# Fitting a nanobody to a HAF-family repeat

An arginine, flanked by tyrosine and aspartate side chains, marks the site where a 122-residue nanobody meets its target, a probable extracellular repeat of the HAF family from Actinokineospora iranica. Every structure and every effect on binding described here is predicted by computation, not measured.

The target sequence, possibly one domain of the protein: MIGNRDLLVALGPLWSGDQMIRLGTLGRQHSEVASGPQAINDAGDVVGTSSTAAGAPRAFLWRHGTMIDLGTAGGTYSSAKAVNDRGDVVGISSDTSDDYRRTFLWRDGTMTDLGTVGGKDARPFALNNRGQVVGSSEDKTHGIRPTLWTTR

The starting nanobody: QVQLVESGGGSVQAGGSLRLSCAASGSTSSIDQMGWYRQAPGKQRELVAAIWSGGFIFYADFVKGRFTISRDNAKNTVYLQMNSLKPEDTAVYYCKAIDDSGSPGTILKRYWGQGTQVTVSS

This is the structural model for those sequences.
């Protein structure tokens, strides 16, 4: 478990004499960067999950020293998975019932539920710079399908 | 597979307290969220409180500081301490667990308990 107040990110070379920069939180003392290779892009945007003032997990985008709350797609919690070099973010948001998790795209201040292939749950794994998102989606028979979402 | 067993429900007078427990057994290593939902007759099931493996906690607005969720990781058990109970808290309370390994090609699995009745009389 990483610390429960601020996340520390070393920019530039990781060792010996470089600065650590605190990312902050969205209101409480807990933040985590996304796991995996797309937690950061070439512009230095960082994505992950931070506690809101109410304590709920919320997807964030850290950009130029500011932690931006990405919101939800209708539910009470969200978590970011990946950011591309355009600054698009994908992740999981709970739906309005809070029973199911949906793949979101956040772009230019707007969070959009990308949908499923017939079921109720979906999750992203990766996002490229052309707005294509890959992941998994439940189908209407409750099977798990590899899924490509195409966005503009 | 994960099995969830709730306990601790019952009847109390308004202002009273109850402590609900939800014990998870089976293949529990990738459970990332556990929580409590409630359903009153004629109403939709609603989230009461949830706790994530990363330490995040959520409470619904109607809780207003009266309930506390906690987790004993060694026992894979989640608790809901309910204080200052009101008649409108009367409902069946369900434990939910979400198993999300995060592995490519997988999708989350969700498990529900059978529910435990909470009745608050005035």

Residues are numbered sequentially along each chain, without an antibody numbering scheme. That arginine is the target's R101, approached by the binder's CDR1 and CDR3, while CDR2 lies near the target's H30 and P57. Each step mutates the best design so far and is compared with it.

## Step 1: F56Y/T106V

What happens with F56Y in CDR2 and T106V in CDR3? The pair is predicted to be neutral, so the starting design stays.

The binder's F56 packs against the target's H30, E32, T49, S50, S51 and P57. Tyrosine keeps all but E32 and adds a hydrogen bond to the T49 backbone. Binder position 106 loses its faint contacts, and binder Q33 its hydrogen bond to target Y77, so gains and losses may cancel.

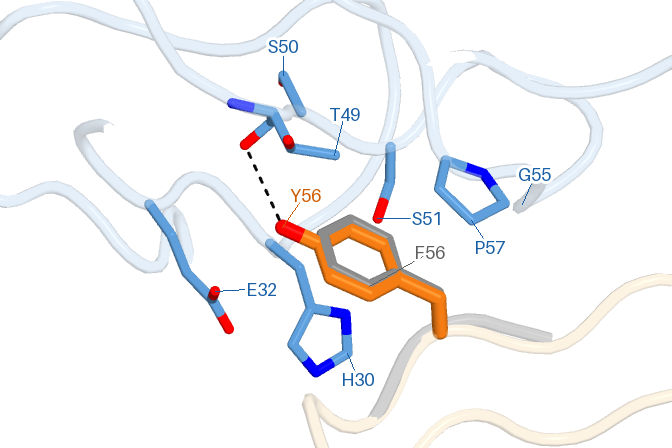
F56Y is shown with the old side chain gray, the new one orange and target residues, including H30, T49 and P57, blue. The close-ups each come from a single predicted structure, whose polar contacts are dashed; the description keeps to bonds found in a majority of the models.

## Step 2: F58N/L108R

How does the design take F58N in CDR2 with L108R in CDR3? Predicted affinity is far lower, and both are dropped.

No reliable complex emerges. Binder F58 had rested on target A56 and T76, and binder L108 on target R101 and D121. An arginine beside R101 could be repelled, but losing the aromatic ring might matter as much.

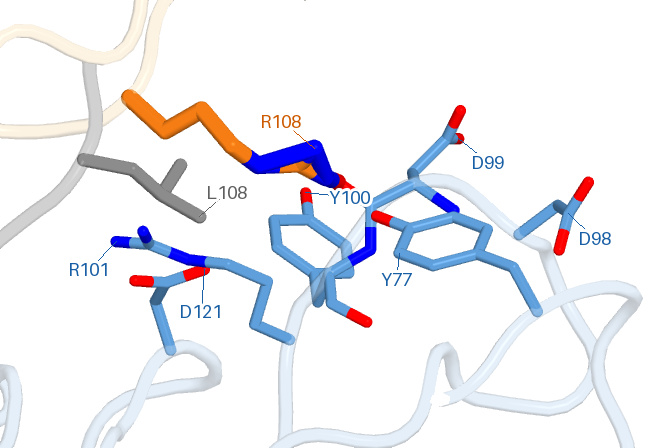
L108R is shown with target R101, D121 and their neighbors.

## Step 3: G54D/D100Y/I107L

What about G54D in CDR2, together with D100Y and I107L in CDR3? Computed binding goes down sharply, and the starting design remains.

The placement becomes uncertain. Originally, binder G54 hydrogen-bonds through its backbone to target H30, binder D100 forms salt bridges with target R101 and R123, and binder I107 touches target E138 and I144. Removing the charge is a plausible cause, though not one this step isolates.

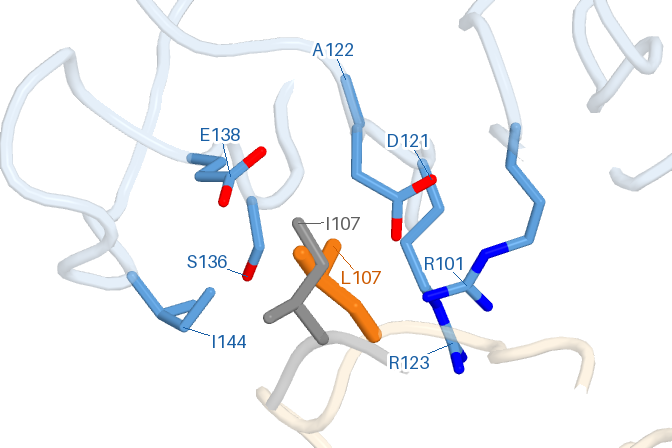
I107L is shown among target residues including E138 and I144.

## Step 4: S103D/P104L/R110Y

Where do the CDR3 mutations S103D/P104L/R110Y lead? The variant is predicted to bind worse and is set aside.

Its pose is unreliable. Binder S103 and P104 had little contact to lose, whereas binder R110 had bonded to the target's D99 backbone, packed against its Y100 and paired with its D121. Tyrosine cannot make that salt bridge, which makes R110Y the main suspect.

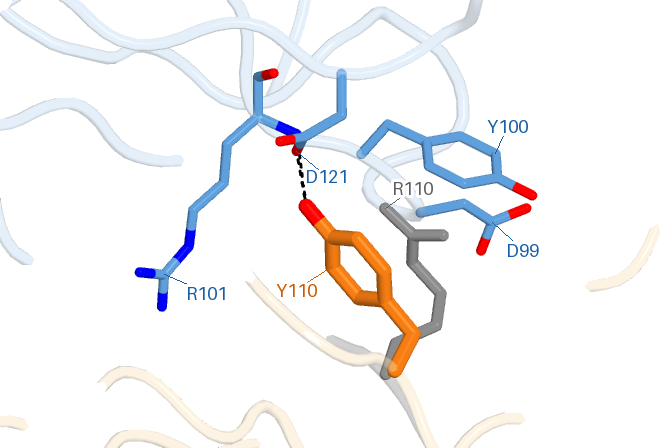
R110Y is shown with target D99, Y100, R101 and D121.

## Step 5: S53V/I57F

What comes of S53V/I57F, both in CDR2? The pair outperforms the start in silico and becomes the best design so far.

Binder position 53 makes no lasting contact before or after. Position 57 keeps its backbone hydrogen bonds to target G55 and A56, and its new ring lies against target R28 and G55. That added surface may outweigh the contacts lost to target D98 and A56 elsewhere, although valine's share is unknown.

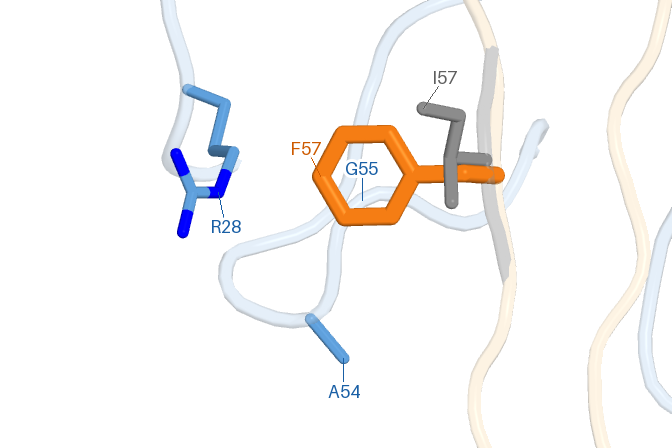
I57F is shown with target R28, A54 and G55.

## Step 6: P104S

Does P104S in CDR3 make a difference? Predicted affinity is about the same, and proline stays.

Binder P104 now packs on target F125, a contact serine gives up. The hydrogen bond from binder Q33 to target Y77 also disappears. Neither seems essential in this design.

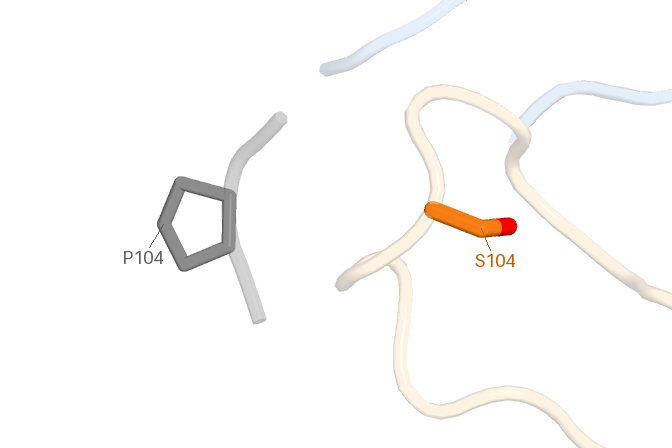
P104S is shown with the old binder laid onto the new pose and no target residue near enough to draw.

## Step 7: S103N/R110E

How does CDR3 respond to S103N/R110E? The combination is predicted to be strongly deleterious and is discarded.

The model cannot place the binder confidently. Binder S103 had no stable contact, while glutamate at 110 would put a negative charge where arginine met the target's acidic D99 and D121. Repulsion is a reasonable guess, with both mutations still in question.

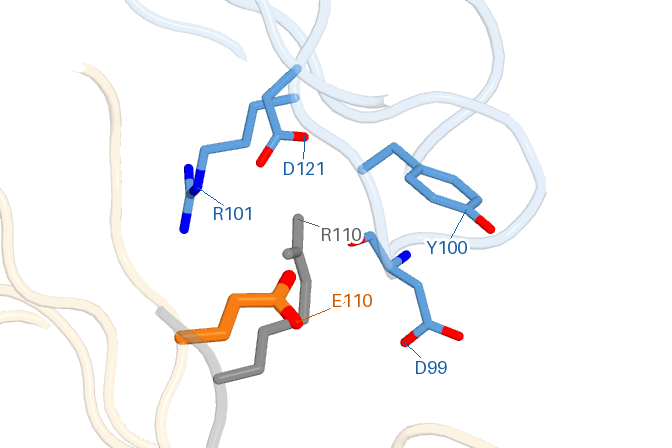
R110E is shown with target D99, Y100, R101 and D121.

## Step 8: F56P/D100Y/L108E

What follows from F56P in CDR2 plus D100Y and L108E in CDR3? The variant is predicted to bind far worse, so none is kept.

No dependable pose is found. Proline removes the ring lying between target H30 and P57, tyrosine removes the charge paired with target R101 and R123, and glutamate brings an acid near target D121. Any of these could be responsible.

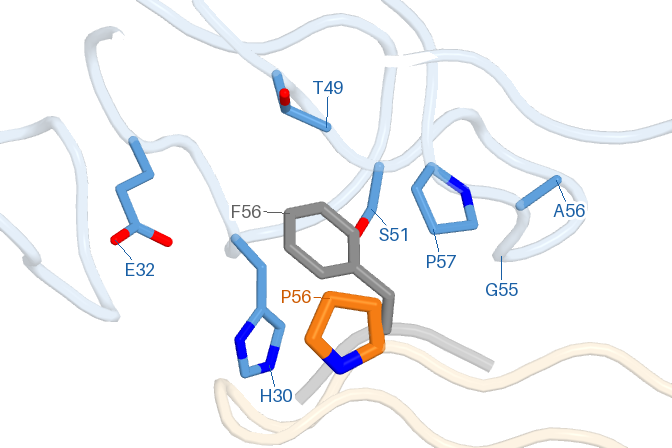
F56P is shown among target residues including H30, T49 and P57.

## Step 9: F57L/K96R/P104L

And F57L in CDR2, with K96R and P104L in CDR3? Computed binding goes down, leaving the step 5 design in place.

Binder R96 preserves the salt bridge to target D99, and L104 still touches target F125. Binder L57 keeps its backbone bonds but stops packing on target R28 and G55. Binder Q33 also loses its bonds to target Y77 and R101. These losses may outweigh the framework's regained contacts with target D98.

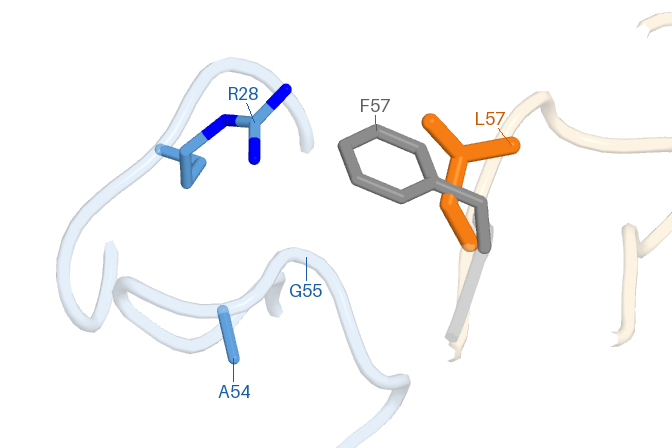
F57L is shown with target R28, A54 and G55.

## Step 10: D32Q

What does D32Q do in CDR1? It is predicted to be deleterious, and aspartate is retained.

Binder D32 forms a salt bridge with target R101, whereas uncharged glutamine finds no steady partner. Contacts from binder Q33 to target Y77 and binder L108 to target D121 vanish too. As a lone mutation, this suggests that R101 favors a negative charge here.

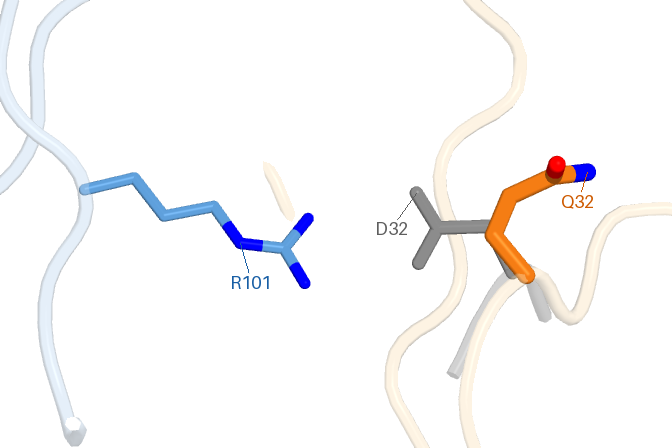
D32Q is shown with target R101.

## Step 11: R110E

How does R110E in CDR3 fare alone? Predicted affinity is much lower, and arginine stays.

The pose is again uncertain, so this mutation suffices for a drop like that in step 7. Both tyrosine and glutamate remove the positive charge facing target D121, and glutamate probably adds repulsion near target D99 and D121.

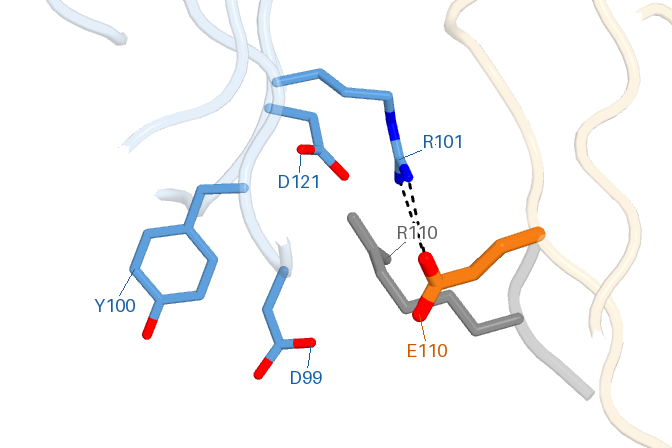
R110E is shown beside target D99, Y100, R101 and D121.

## Step 12: F56Y/P104I/T106V

What results from F56Y in CDR2 with P104I and T106V in CDR3? Computed binding goes up, and all three enter the best design so far.

Binder Y56 covers the same patch minus target E32, I104 packs on target F125, and V106 only grazes target I144. Binder Q33, Y37 and K96 gain hydrogen bonds to target S97 or D98, while contacts with target Y77 and Y100 are lost. F56Y/T106V was predicted neutral in step 1, which hints at P104I, but the background differed and isoleucine is never tested alone.

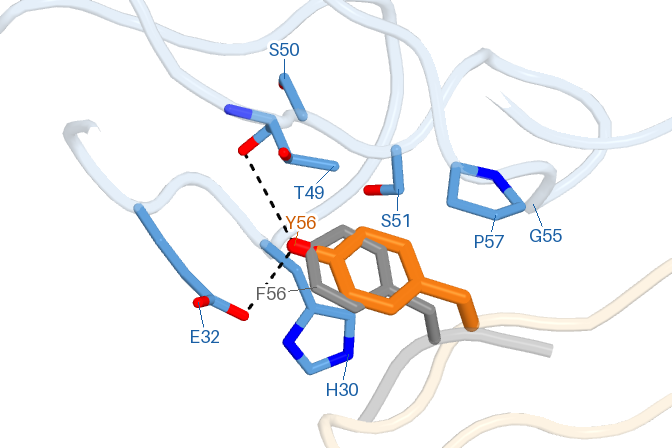
F56Y is shown with target residues including H30, T49, S51 and P57.

## Step 13: G102E

What is the effect of G102E in CDR3? It underperforms in silico, so glycine remains.

Although acidic, binder E102 only brushes target R123, just as glycine did. Binder R110 gains contacts with target D99 and Y100, but the newly won hydrogen bonds to target S97 and D98 disappear. The loop may need glycine's flexibility to sit well.

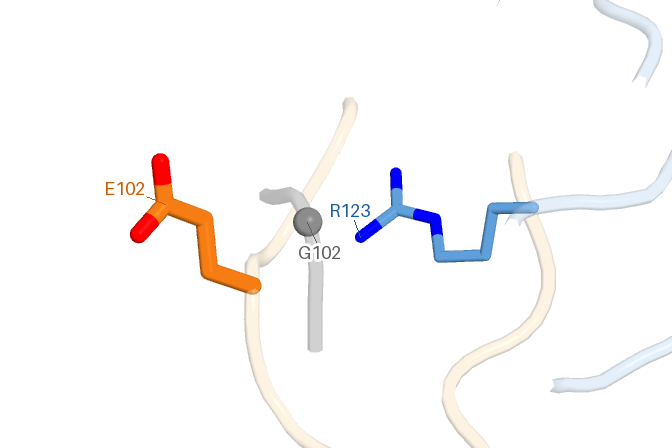
G102E is shown with target R123.

## Step 14: F57Y

What does F57Y change in CDR2? Computed binding holds level, and phenylalanine is kept.

Binder F57 packs on target R28, A54 and G55. Tyrosine trades the R28 and A54 packing for a hydrogen bond to R28 and preserves the backbone bonds, apparently an even exchange.

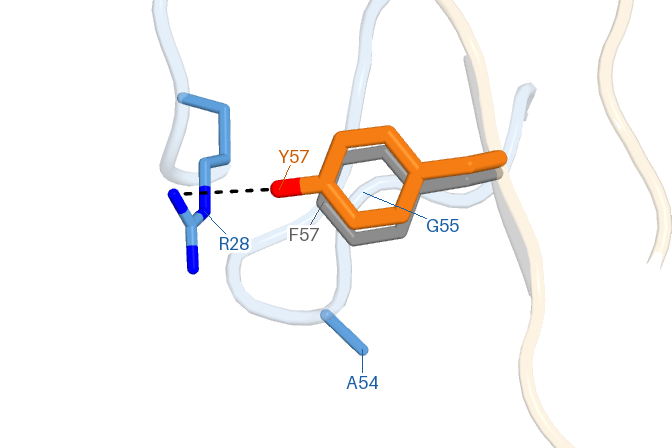
F57Y is shown with target R28, A54 and G55.

## Step 15: G55N/F57H

How about G55N/F57H in the same loop? The pair is predicted to be neutral and is not adopted.

Binder N55 loses glycine's faint touch on target H30. Binder H57 leaves target R28 but hydrogen-bonds to the target's A54 backbone and still packs on its G55. Different flat rings seem acceptable here.

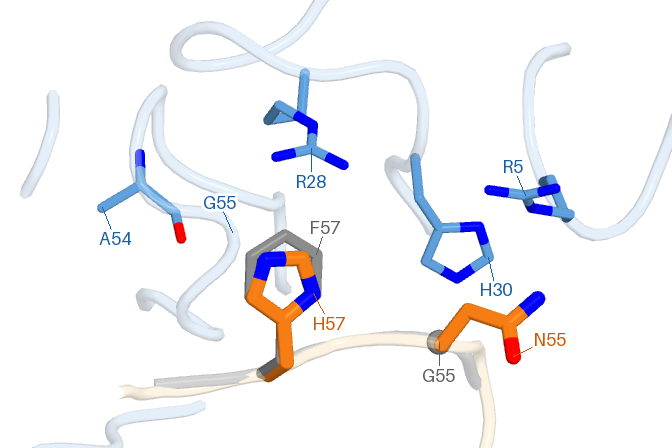
F57H and G55N are shown with target residues including R28, H30, A54 and G55.

## Step 16: L108I

What happens when L108I moves a side-chain branch in CDR3? The variant is predicted to bind better and becomes the best design so far.

Isoleucine packs on target R101 and D121, as leucine did. The gains lie elsewhere: binder G102 makes a backbone hydrogen bond to target R123, and binder I104 reaches target G135. Branching nearer the backbone may settle the loop into a closer fit.

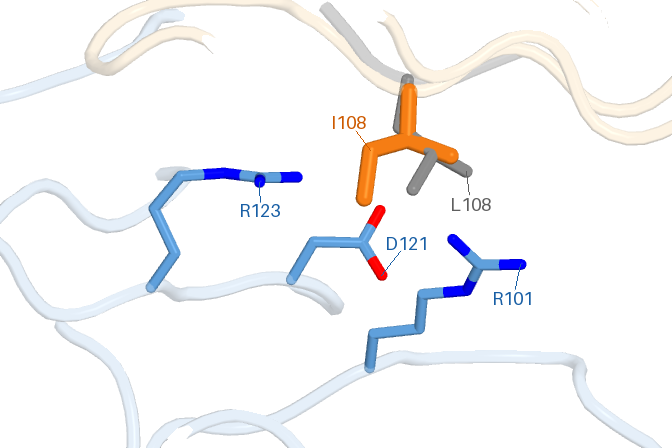
L108I is shown with target R101, D121 and R123.

## Step 17: I107R

What does I107R bring to CDR3? Predicted affinity is essentially unchanged, so isoleucine stays.

Arginine maintains the packing on target I144 and adds target H142, without forming a salt bridge. Its long aliphatic stem may simply stand in for isoleucine.

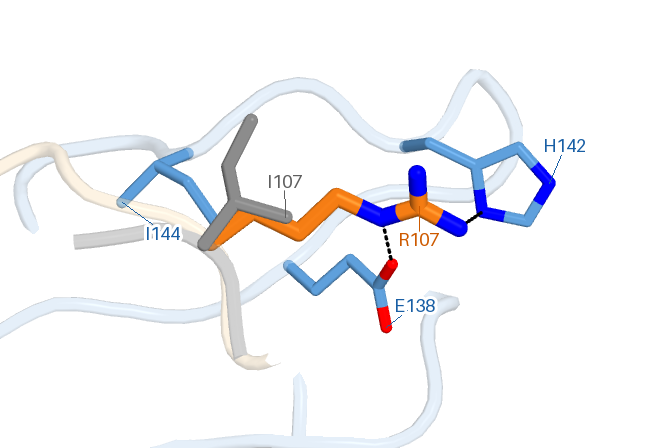
I107R is shown with target E138, H142 and I144.

## What the predictions favor

The best design overall comes from step 16 and carries S53V/F56Y/I57F/P104I/T106V/L108I. It is predicted to bind far better than the start, with moderate confidence in the modelled interface.

Its sequence: QVQLVESGGGSVQAGGSLRLSCAASGSTSSIDQMGWYRQAPGKQRELVAAIWVGGYFFYADFVKGRFTISRDNAKNTVYLQMNSLKPEDTAVYYCKAIDDSGSIGVIIKRYWGQGTQVTVSS

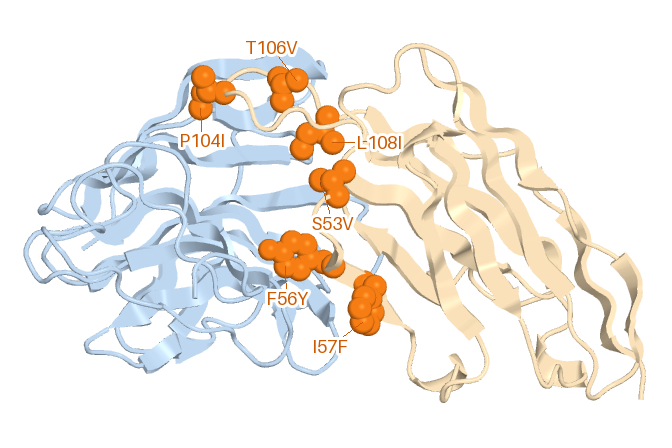
The final complex is shown with the target pale blue, the binder pale orange and the side chains that differ from the start as orange spheres.

The predictions favor matched charges. Binder D32 pairs with target R101 and binder R110 with target D121, both supported by single mutations. Binder D100 bridges target R101 and R123, and binder K96 meets target D99, though neither is tested alone.

In CDR2 they favor phenylalanine or tyrosine at binder position 56, against target H30 and P57, and a ring at 57, beside target G55, with its backbone bonds intact. Binder W52 and F58 add aromatic packing. In CDR3 they favor isoleucine at 108 and glycine at 102. Isoleucine at 104 fits against target F125, with less certain benefit, and 107 accepts isoleucine or arginine.

The changes to avoid in the binder are neutralizing D32, putting glutamate at 102 and, most clearly, reversing the charge of R110. Removing the ring at 56 or 58, losing the acid at 100 or charging 108 also looks risky, although that evidence comes only from combined mutations.